User: The target is a carboxymuconolactone decarboxylase-like domain-containing protein.

Target sequence: MSEQRPNERAHKELYDAGMVMRRKVMGDAYVDNQLKQGASDFMRPMQELATGAAWGTIWTRPGLELKQRSLIVIALLASQGKEAELKGHIRGAVNNGASEVEIRETLLHVASYCGAPSGMWSFRVADEAIRKLKEEGLLPA

Starting binder: SEAEDFMKRFKNVLQIVADSPEELLEKNAKWLVKRFKRRIKEFGNYDSEDFEEMKEILKKLKEDPDLNPHLKKALQKIIDYLEEEIKKQ

Structure prediction before any mutation:
Amino acid sequence: MSEQRPNERAHKELYDAGMVMRRKVMGDAYVDNQLKQGASDFMRPMQELATGAAWGTIWTRPGLELKQRSLIVIALLASQGKEAELKGHIRGAVNNGASEVEIRETLLHVASYCGAPSGMWSFRVADEAIRKLKEEGLLPA
Amino acid sequence: SEAEDFMKRFKNVLQIVADSPEELLEKNAKWLVKRFKRRIKEFGNYDSEDFEEMKEILKKLKEDPDLNPHLKKALQKIIDYLEEEIKKQ
Repeated sequence: MSEQRPNERAHKELYDAGMVMRRKVMGDAYVDNQLKQGASDFMRPMQELATGAAWGTIWTRPGLELKQRSLIVIALLASQGKEAELKGHIRGAVNNGASEVEIRETLLHVASYCGAPSGMWSFRVADEAIRKLKEEGLLPA
Repeated sequence: SEAEDFMKRFKNVLQIVADSPEELLEKNAKWLVKRFKRRIKEFGNYDSEDFEEMKEILKKLKEDPDLNPHLKKALQKIIDYLEEEIKKQ
């Protein structure tokens, strides 16, 4: 008989709410792919934490619109050099209605506060992601 | 509601198109209709009640007398699309 952690119903409720939010921001196809890539037993607690905690308890809060939250995440990921996550959250920002200009202005703040090399790197990553999003029809040409 | 959340994000995109240079407004308004349809399909879980709520929000947006005619036409096409989706359910 496997042991069950305390408050399992509460954890499931947060996870379910988080998954709804995650799919709303990132899109079903993107989320399905991420879940497939992270399907191992080793990855499961991290996937559950990301979904239940960040998506379920932070993204669901009032006080900031989803677009604003996406731009904040873009700045944080760009400053930390997280390329795959940065590309994903640029898509999420566009899903939330962020413009190419708003993403550019966000990354200019990163360049100013975190240094020009980080800024240039993040611009190259974002430039490619934006081009792909235009090709996909998620941004206007 | 889920419809309200979707429409808040749509309003952001509508503003992007509304801010287009005059020569691109028609092209981008047509793109807006395609994007709406794509987002409905991608998120996948809206029912007829959601579509009715979206329609009411779109009708109110169309009432803006300052809205560009190309955008009014696009919003009407989106309303028509939602009416067809309701009939399928």

Advisor: Every structure and binding outcome here is a computed prediction, not a measurement.

User: How does mutating the binder's glutamate 42 to arginine stack up against the starting baseline?

Advisor: Behind it on predicted binding. Glu42, on helix 2, grazes the target's Asp28. Arginine might seem a natural partner for that acid, but the mutant cannot be placed reliably, so its contacts offer no explanation.

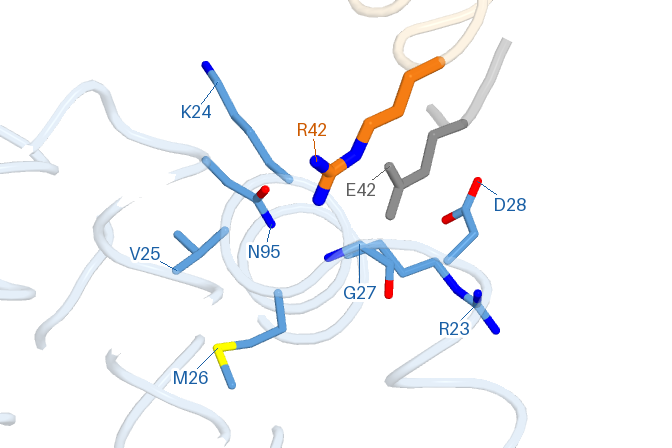
Glutamate 42 to arginine, with the old side chain gray, the new one orange, and target residues including Gly27 and Asp28 blue. Dashes in these pictures mark polar contacts in a single prediction; the description keeps to bonds found in a majority of the models.

User: Is binding lost with valine 13 to alanine plus lysine 27 to glutamine?

Advisor: Yes, predicted binding declines. Val13, on helix 1, brushes the target's Gly97, and Lys27, on helix 2, brushes its Ala141. The mutant's placement is uncertain, and neither mutation can be blamed alone.

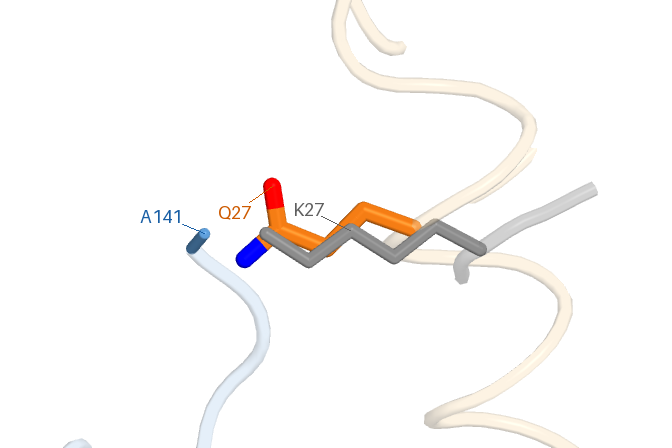
Lysine 27 to glutamine, near target Ala141.

User: How does arginine 9 to valine affect the bound state?

Advisor: The modelled bound state is stabilised, and this mutant becomes the baseline. Arg9, on helix 1, hydrogen-bonds to the target's Asn96 and Lys24 backbone, whereas valine simply rests against Asn96. Elsewhere, the binder's Asp5 loses a salt bridge and its Asn12 and Arg35 lose hydrogen bonds, while its Leu24 and Asn28 engage the target's tail at Pro140 and Ala141. Those tail contacts may outweigh the losses.

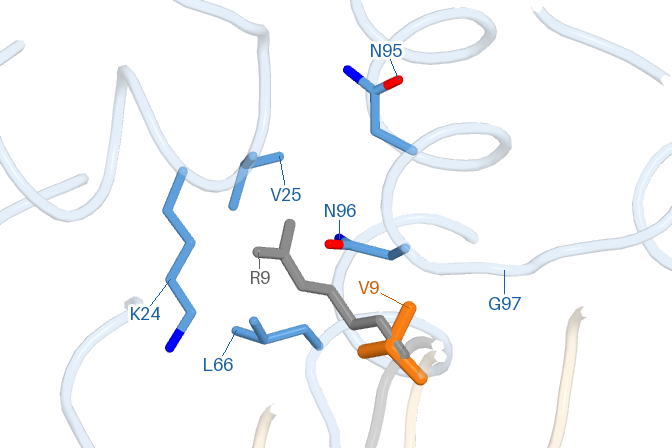
Arginine 9 to valine, near target Lys24 and Asn96.

User: What's the binding outcome of asparagine 28 to serine?

Advisor: A large predicted reduction. Asn28, on helix 2, lies against the target's Pro140 and hydrogen-bonds to its Ala141 backbone. The mutant has no dependable bound structure; serine may be too short to make the same contacts.

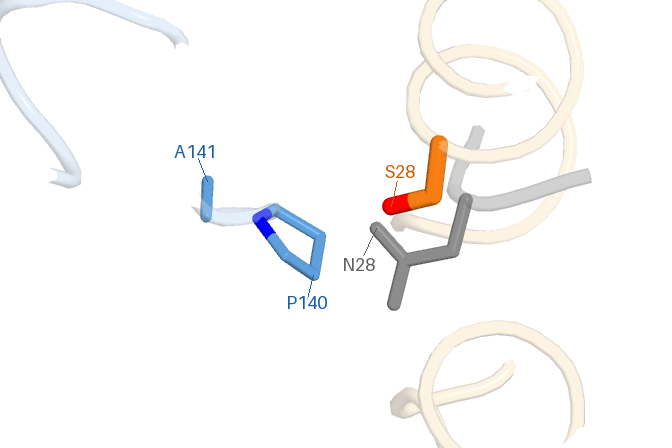
Asparagine 28 to serine, beside target Pro140 and Ala141.

User: How does glutamate 2 to alanine compare with the baseline?

Advisor: Roughly level in the predictions, so it is not kept. Glu2, early in helix 1, only skims the target's Lys24, and alanine makes no lasting contact. There seems little to lose here in this baseline.

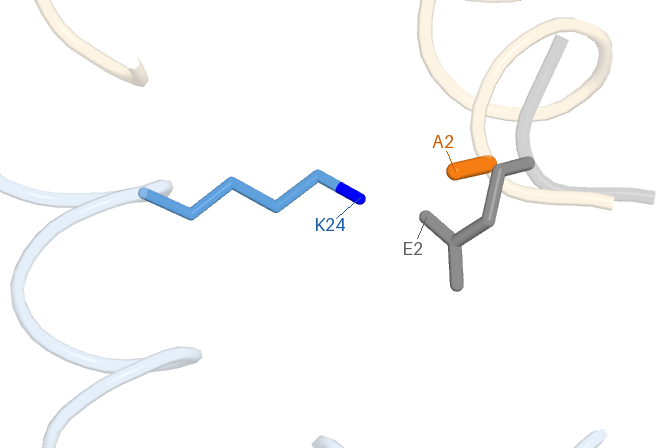
Glutamate 2 to alanine, near target Lys24.

User: Is binding lost with glutamate 42 to arginine, now that the binder has Val9?

Advisor: Yes, predicted binding declines sharply. Glu42 lightly touches the target's Gly27 and Asp28, and arginine again leaves the placement uncertain. Another positive charge beside the binder's Arg38 and Arg39 may be unfavourable.

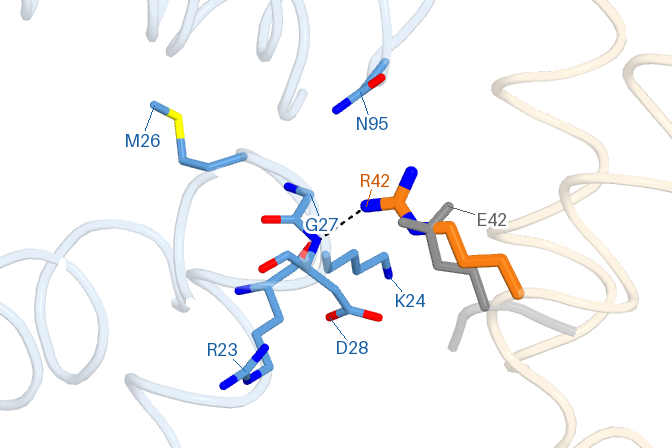
Glutamate 42 to arginine, near target Lys24, Gly27 and Asp28.

User: What happens to the bound state with arginine 35 to histidine plus arginine 39 to histidine?

Advisor: It is predicted to be strongly destabilised. From helix 2, Arg35 hydrogen-bonds to the target's Asn95 backbone, while Arg39 lies against that asparagine and bonds to the target's Lys24 backbone. No reliable complex emerges for the mutant. Histidine, shorter and mostly neutral, probably replaces arginine poorly, though the two effects cannot be separated here.

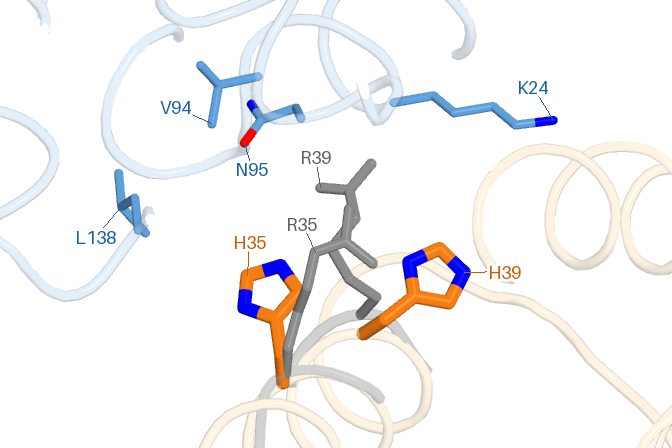
Arginines 35 and 39 to histidine, overlaid on the baseline's pose near target Lys24 and Asn95.

User: What does arginine 38 to lysine do for binding?

Advisor: No meaningful shift is predicted, and Arg38 stays. Either side chain on helix 2 just reaches the target's Leu138. The binder also gains a salt bridge from Lys8 to target Glu65 and a hydrogen bond from Asn12 to the target's Asn96 backbone, without evident benefit.

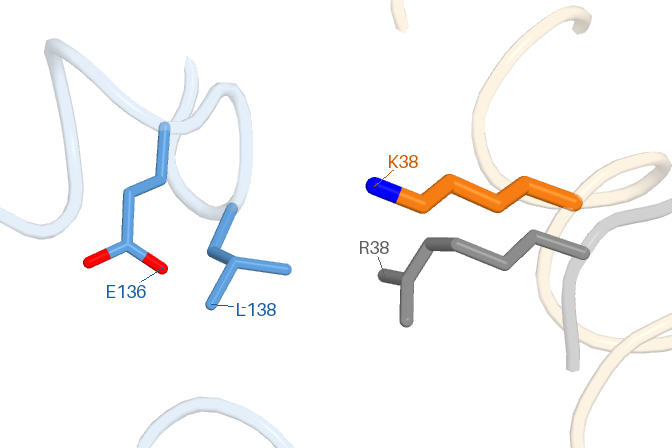
Arginine 38 to lysine, near target Glu136 and Leu138.

User: How does phenylalanine 43 to tyrosine stack up?

Advisor: About level on predicted binding, so the baseline stands. Both rings sit against the target's Lys24 from a binder loop, suggesting the hydroxyl adds little. Binder Arg38 settles against target Leu138, while binder Asn12 leaves target Lys67.

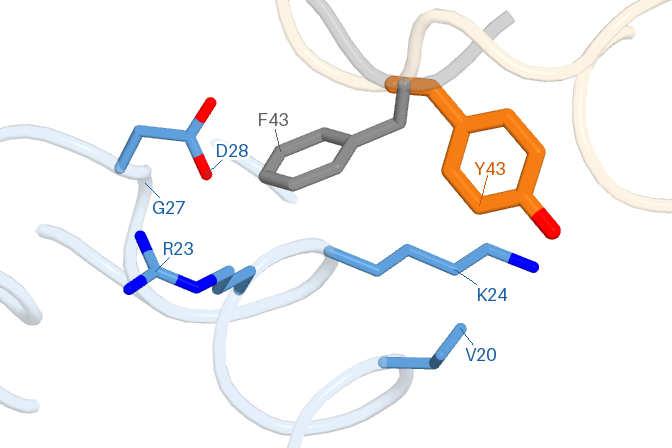
Phenylalanine 43 to tyrosine, beside target Arg23, Lys24 and Gly27.

User: Is binding lost with arginine 35 to proline?

Advisor: Yes, predicted binding falls steeply. Proline cannot donate Arg35's hydrogen bond to the target's Asn95 backbone, and it probably distorts helix 2 as well. The mutant has no trustworthy bound structure to confirm either explanation.

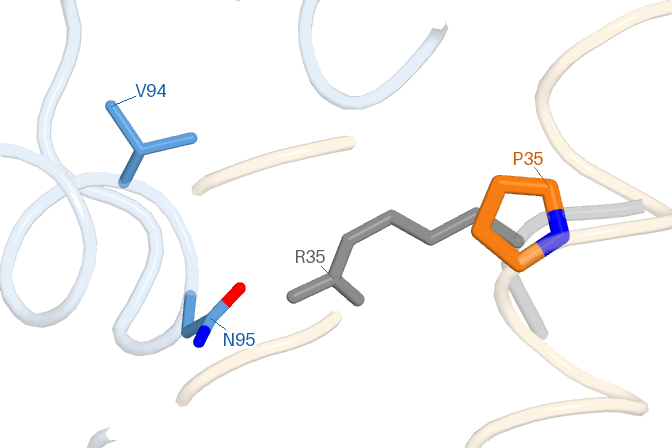
Arginine 35 to proline, overlaid on the baseline's pose near target Val94 and Asn95.

User: How would you characterise the bound state after isoleucine 16 to valine?

Advisor: Essentially unaltered in the model, and Ile16 stays. Both branched side chains on helix 1 fit against the target's Ser99 and Pro140, so the extra carbon seems dispensable. Binder Asn12 gains a bond to the target's Asn96 backbone, while binder Leu24 loses target Ala141.

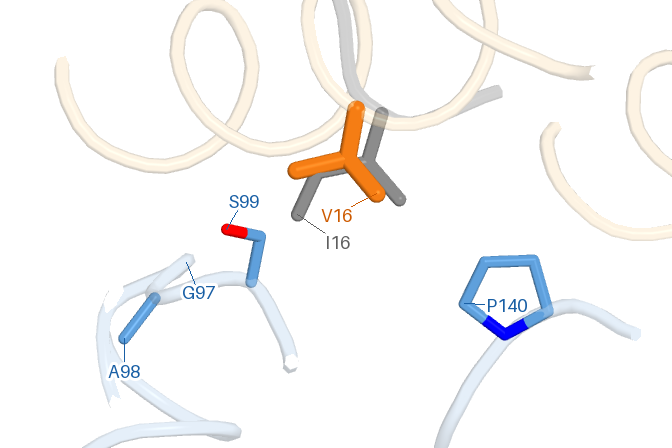
Isoleucine 16 to valine, beside target Ser99 and Pro140.

User: What's the binding outcome of valine 9 to threonine?

Advisor: No meaningful predicted shift, so Val9 remains. Threonine has a similar shape and meets the target's Asn96 as valine does, with no new hydrogen bond to it. Binder Asn12 loses contact with target Lys67 at no apparent cost.

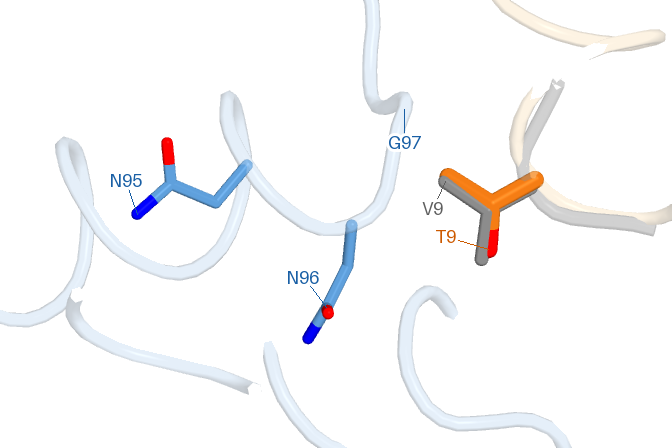
Valine 9 to threonine, beside target Asn96.

User: How does aspartate 5 to glutamine plus arginine 39 to aspartate compare with the baseline?

Advisor: Ahead of it on predicted binding, and both mutations carry forward. On helix 1, Gln5 brushes the target's Lys24, as Asp5 does, and also its Leu66. Asp39 gives up arginine's contacts with target Lys24 and Asn95 and forms no steady replacement.

However, binder Arg35 adds hydrogen bonds to the target's backbone at Val94 and Leu138, and binder Asn12 bonds to it at Asn96, while binder Leu24 and Asn28 release target Ala141. Aspartate, one helical turn from Arg35, may help position it, but neither mutation is isolated.

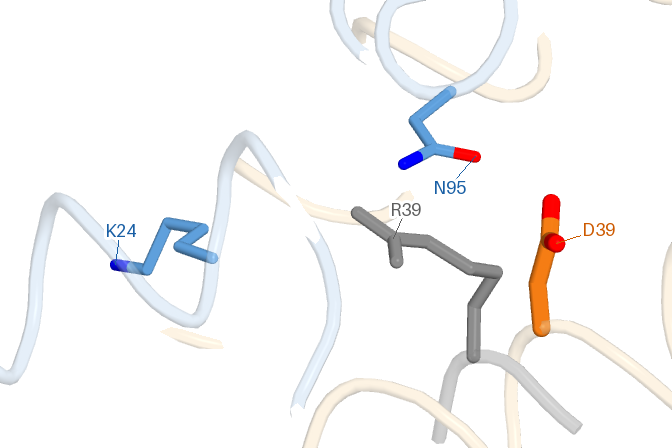
Arginine 39 to aspartate, near target Lys24 and Asn95.

User: Is binding lost with arginine 35 to histidine alone?

Advisor: Yes, a large decline is predicted. Arg35 now links the target's Val94, Asn95 and Leu138 through their backbones, and the mutant cannot be positioned with confidence. Together with the proline result, this suggests the site needs arginine's reach and multiple hydrogen-bond donors.

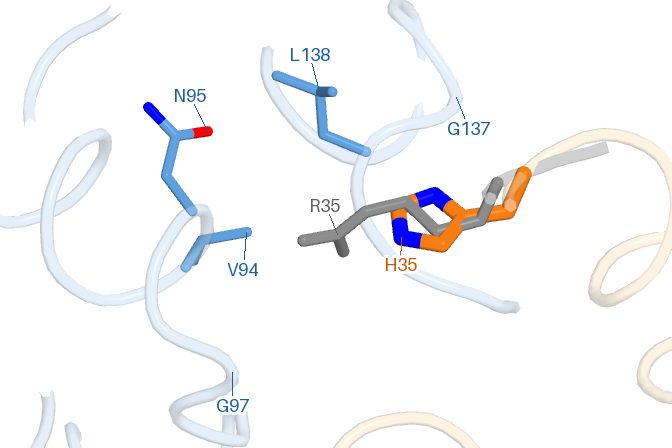
Arginine 35 to histidine, among target Val94, Asn95 and Leu138.

User: How does phenylalanine 43 to leucine affect the bound state?

Advisor: It is predicted to be stabilised, making this the baseline. Leucine keeps the ring's contacts with the target's Lys24 and Asn95 but leaves its Gly27. Binder Glu42 gains a backbone-to-backbone hydrogen bond with target Asp28, and binder Arg38 bonds to target Asn95, despite nearing the like charge of target Arg91. The smaller side chain may let the end of helix 2 settle closer.

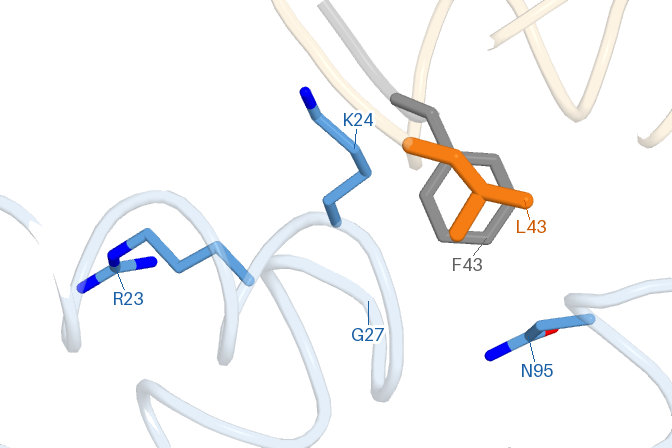
Phenylalanine 43 to leucine, near target Lys24, Gly27 and Asn95.

User: What's the outcome of glutamate 2 to isoleucine plus isoleucine 16 to phenylalanine?

Advisor: A large reduction in predicted binding. In this baseline Glu2 forms a salt bridge with the target's Lys24, whereas Ile2 has no stable contact. Phe16 retains target Ser99 and Pro140 and adds Ala98. Binder Arg35 and Arg38 lose their bonds to target Asn95, the latter switching to the target's Glu136 backbone, and binder Glu42 loses its backbone bond. The lost charge, the bulky ring or both may shift the binder.

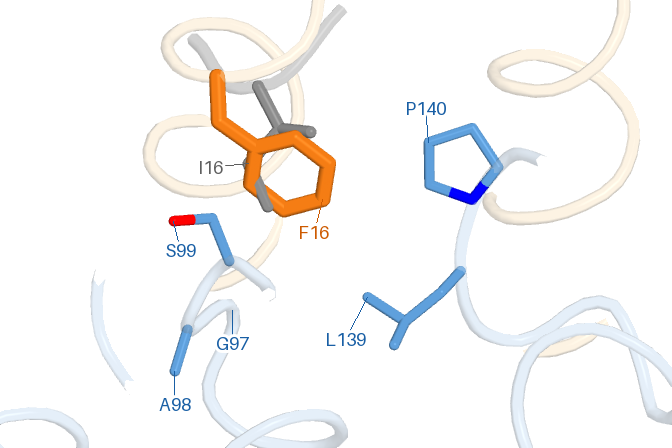
Isoleucine 16 to phenylalanine, beside target Ala98, Ser99 and Pro140.

User: How does valine 9 to leucine plus tryptophan 31 to phenylalanine stack up?

Advisor: Far behind the baseline on predicted binding. Leu9 still meets the target's Asn96. On helix 2, Phe31 keeps tryptophan's packing along target Leu138 to Pro140, but lacks the ring NH that bonds to the target's Gly137 backbone. The binder gains other tail contacts, yet loses its Glu2 salt bridge and Asn12's contacts with target Lys67 and Asn96. The missing NH is a plausible cause, though Leu9 may contribute.

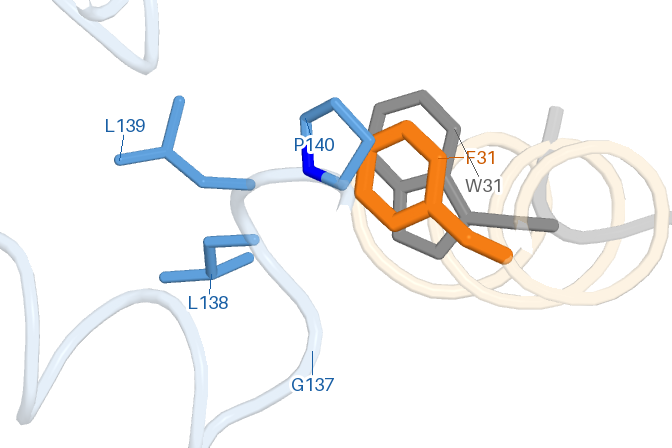
Tryptophan 31 to phenylalanine, along target Gly137 to Pro140.

User: Is binding lost with valine 9 to arginine?

Advisor: No, a gain is predicted, and this becomes the baseline. Where valine meets only the target's Asn96, arginine hydrogen-bonds to it and to the target's Lys24 backbone, and lies against its Leu66. Binder Leu24, Lys27 and Asn28 also engage target Ala141. This reverses an earlier favourable mutation, suggesting that the preference at position 9 depends on the intervening changes at binder positions 5, 39 and 43.

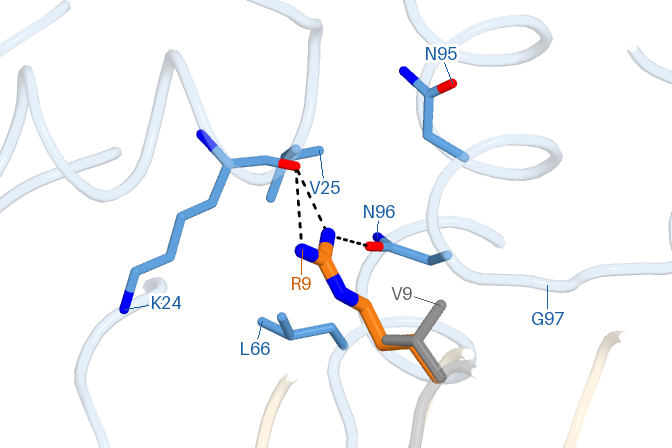
Valine 9 to arginine, among target Lys24, Leu66 and Asn96.

User: Which design is best overall?

Advisor: The latest baseline: SEAEQFMKRFKNVLQIVADSPEELLEKNAKWLVKRFKRDIKELGNYDSEDFEEMKEILKKLKEDPDLNPHLKKALQKIIDYLEEEIKKQ

It carries aspartate 5 to glutamine, arginine 39 to aspartate and phenylalanine 43 to leucine, with Arg9 restored. Its predicted binding is far better than the starting binder's, and its interface is modelled with confidence.

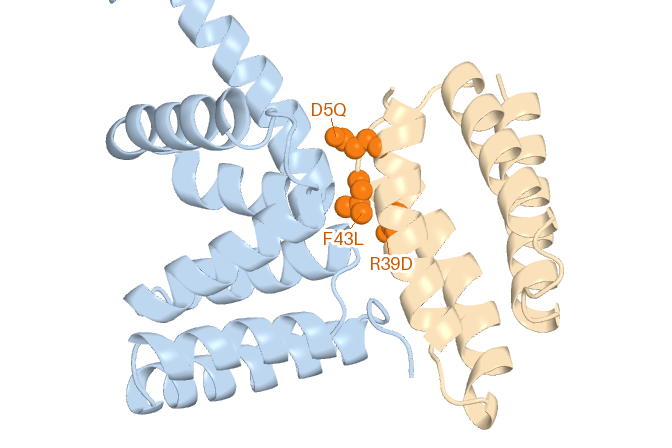
The whole final complex, with the target pale blue, the binder pale orange, and side chains that differ from the start as orange spheres.

User: What does this target want from a binder?

Advisor: The predictions favour hydrogen bonds to the target's backbone: from binder Arg35 to Val94, Asn95 and Leu138, from binder Asn28 to Ala141, and probably from binder Trp31 to Gly137, with its ring lying along the tail. On the binder, they also favour leucine over an aromatic ring at 43, and accept isoleucine or valine at 16. Arg9 is preferred to valine once Gln5, Asp39 and Leu43 are present, with Gln5 and Asp39 supported only as a pair.

They disfavour histidine or proline at 35, serine at 28 and arginine at 42. The pairs Ala13 with Gln27, Ile2 with Phe16, and Leu9 with Phe31 also fare worse, though the responsible mutation in each is unknown.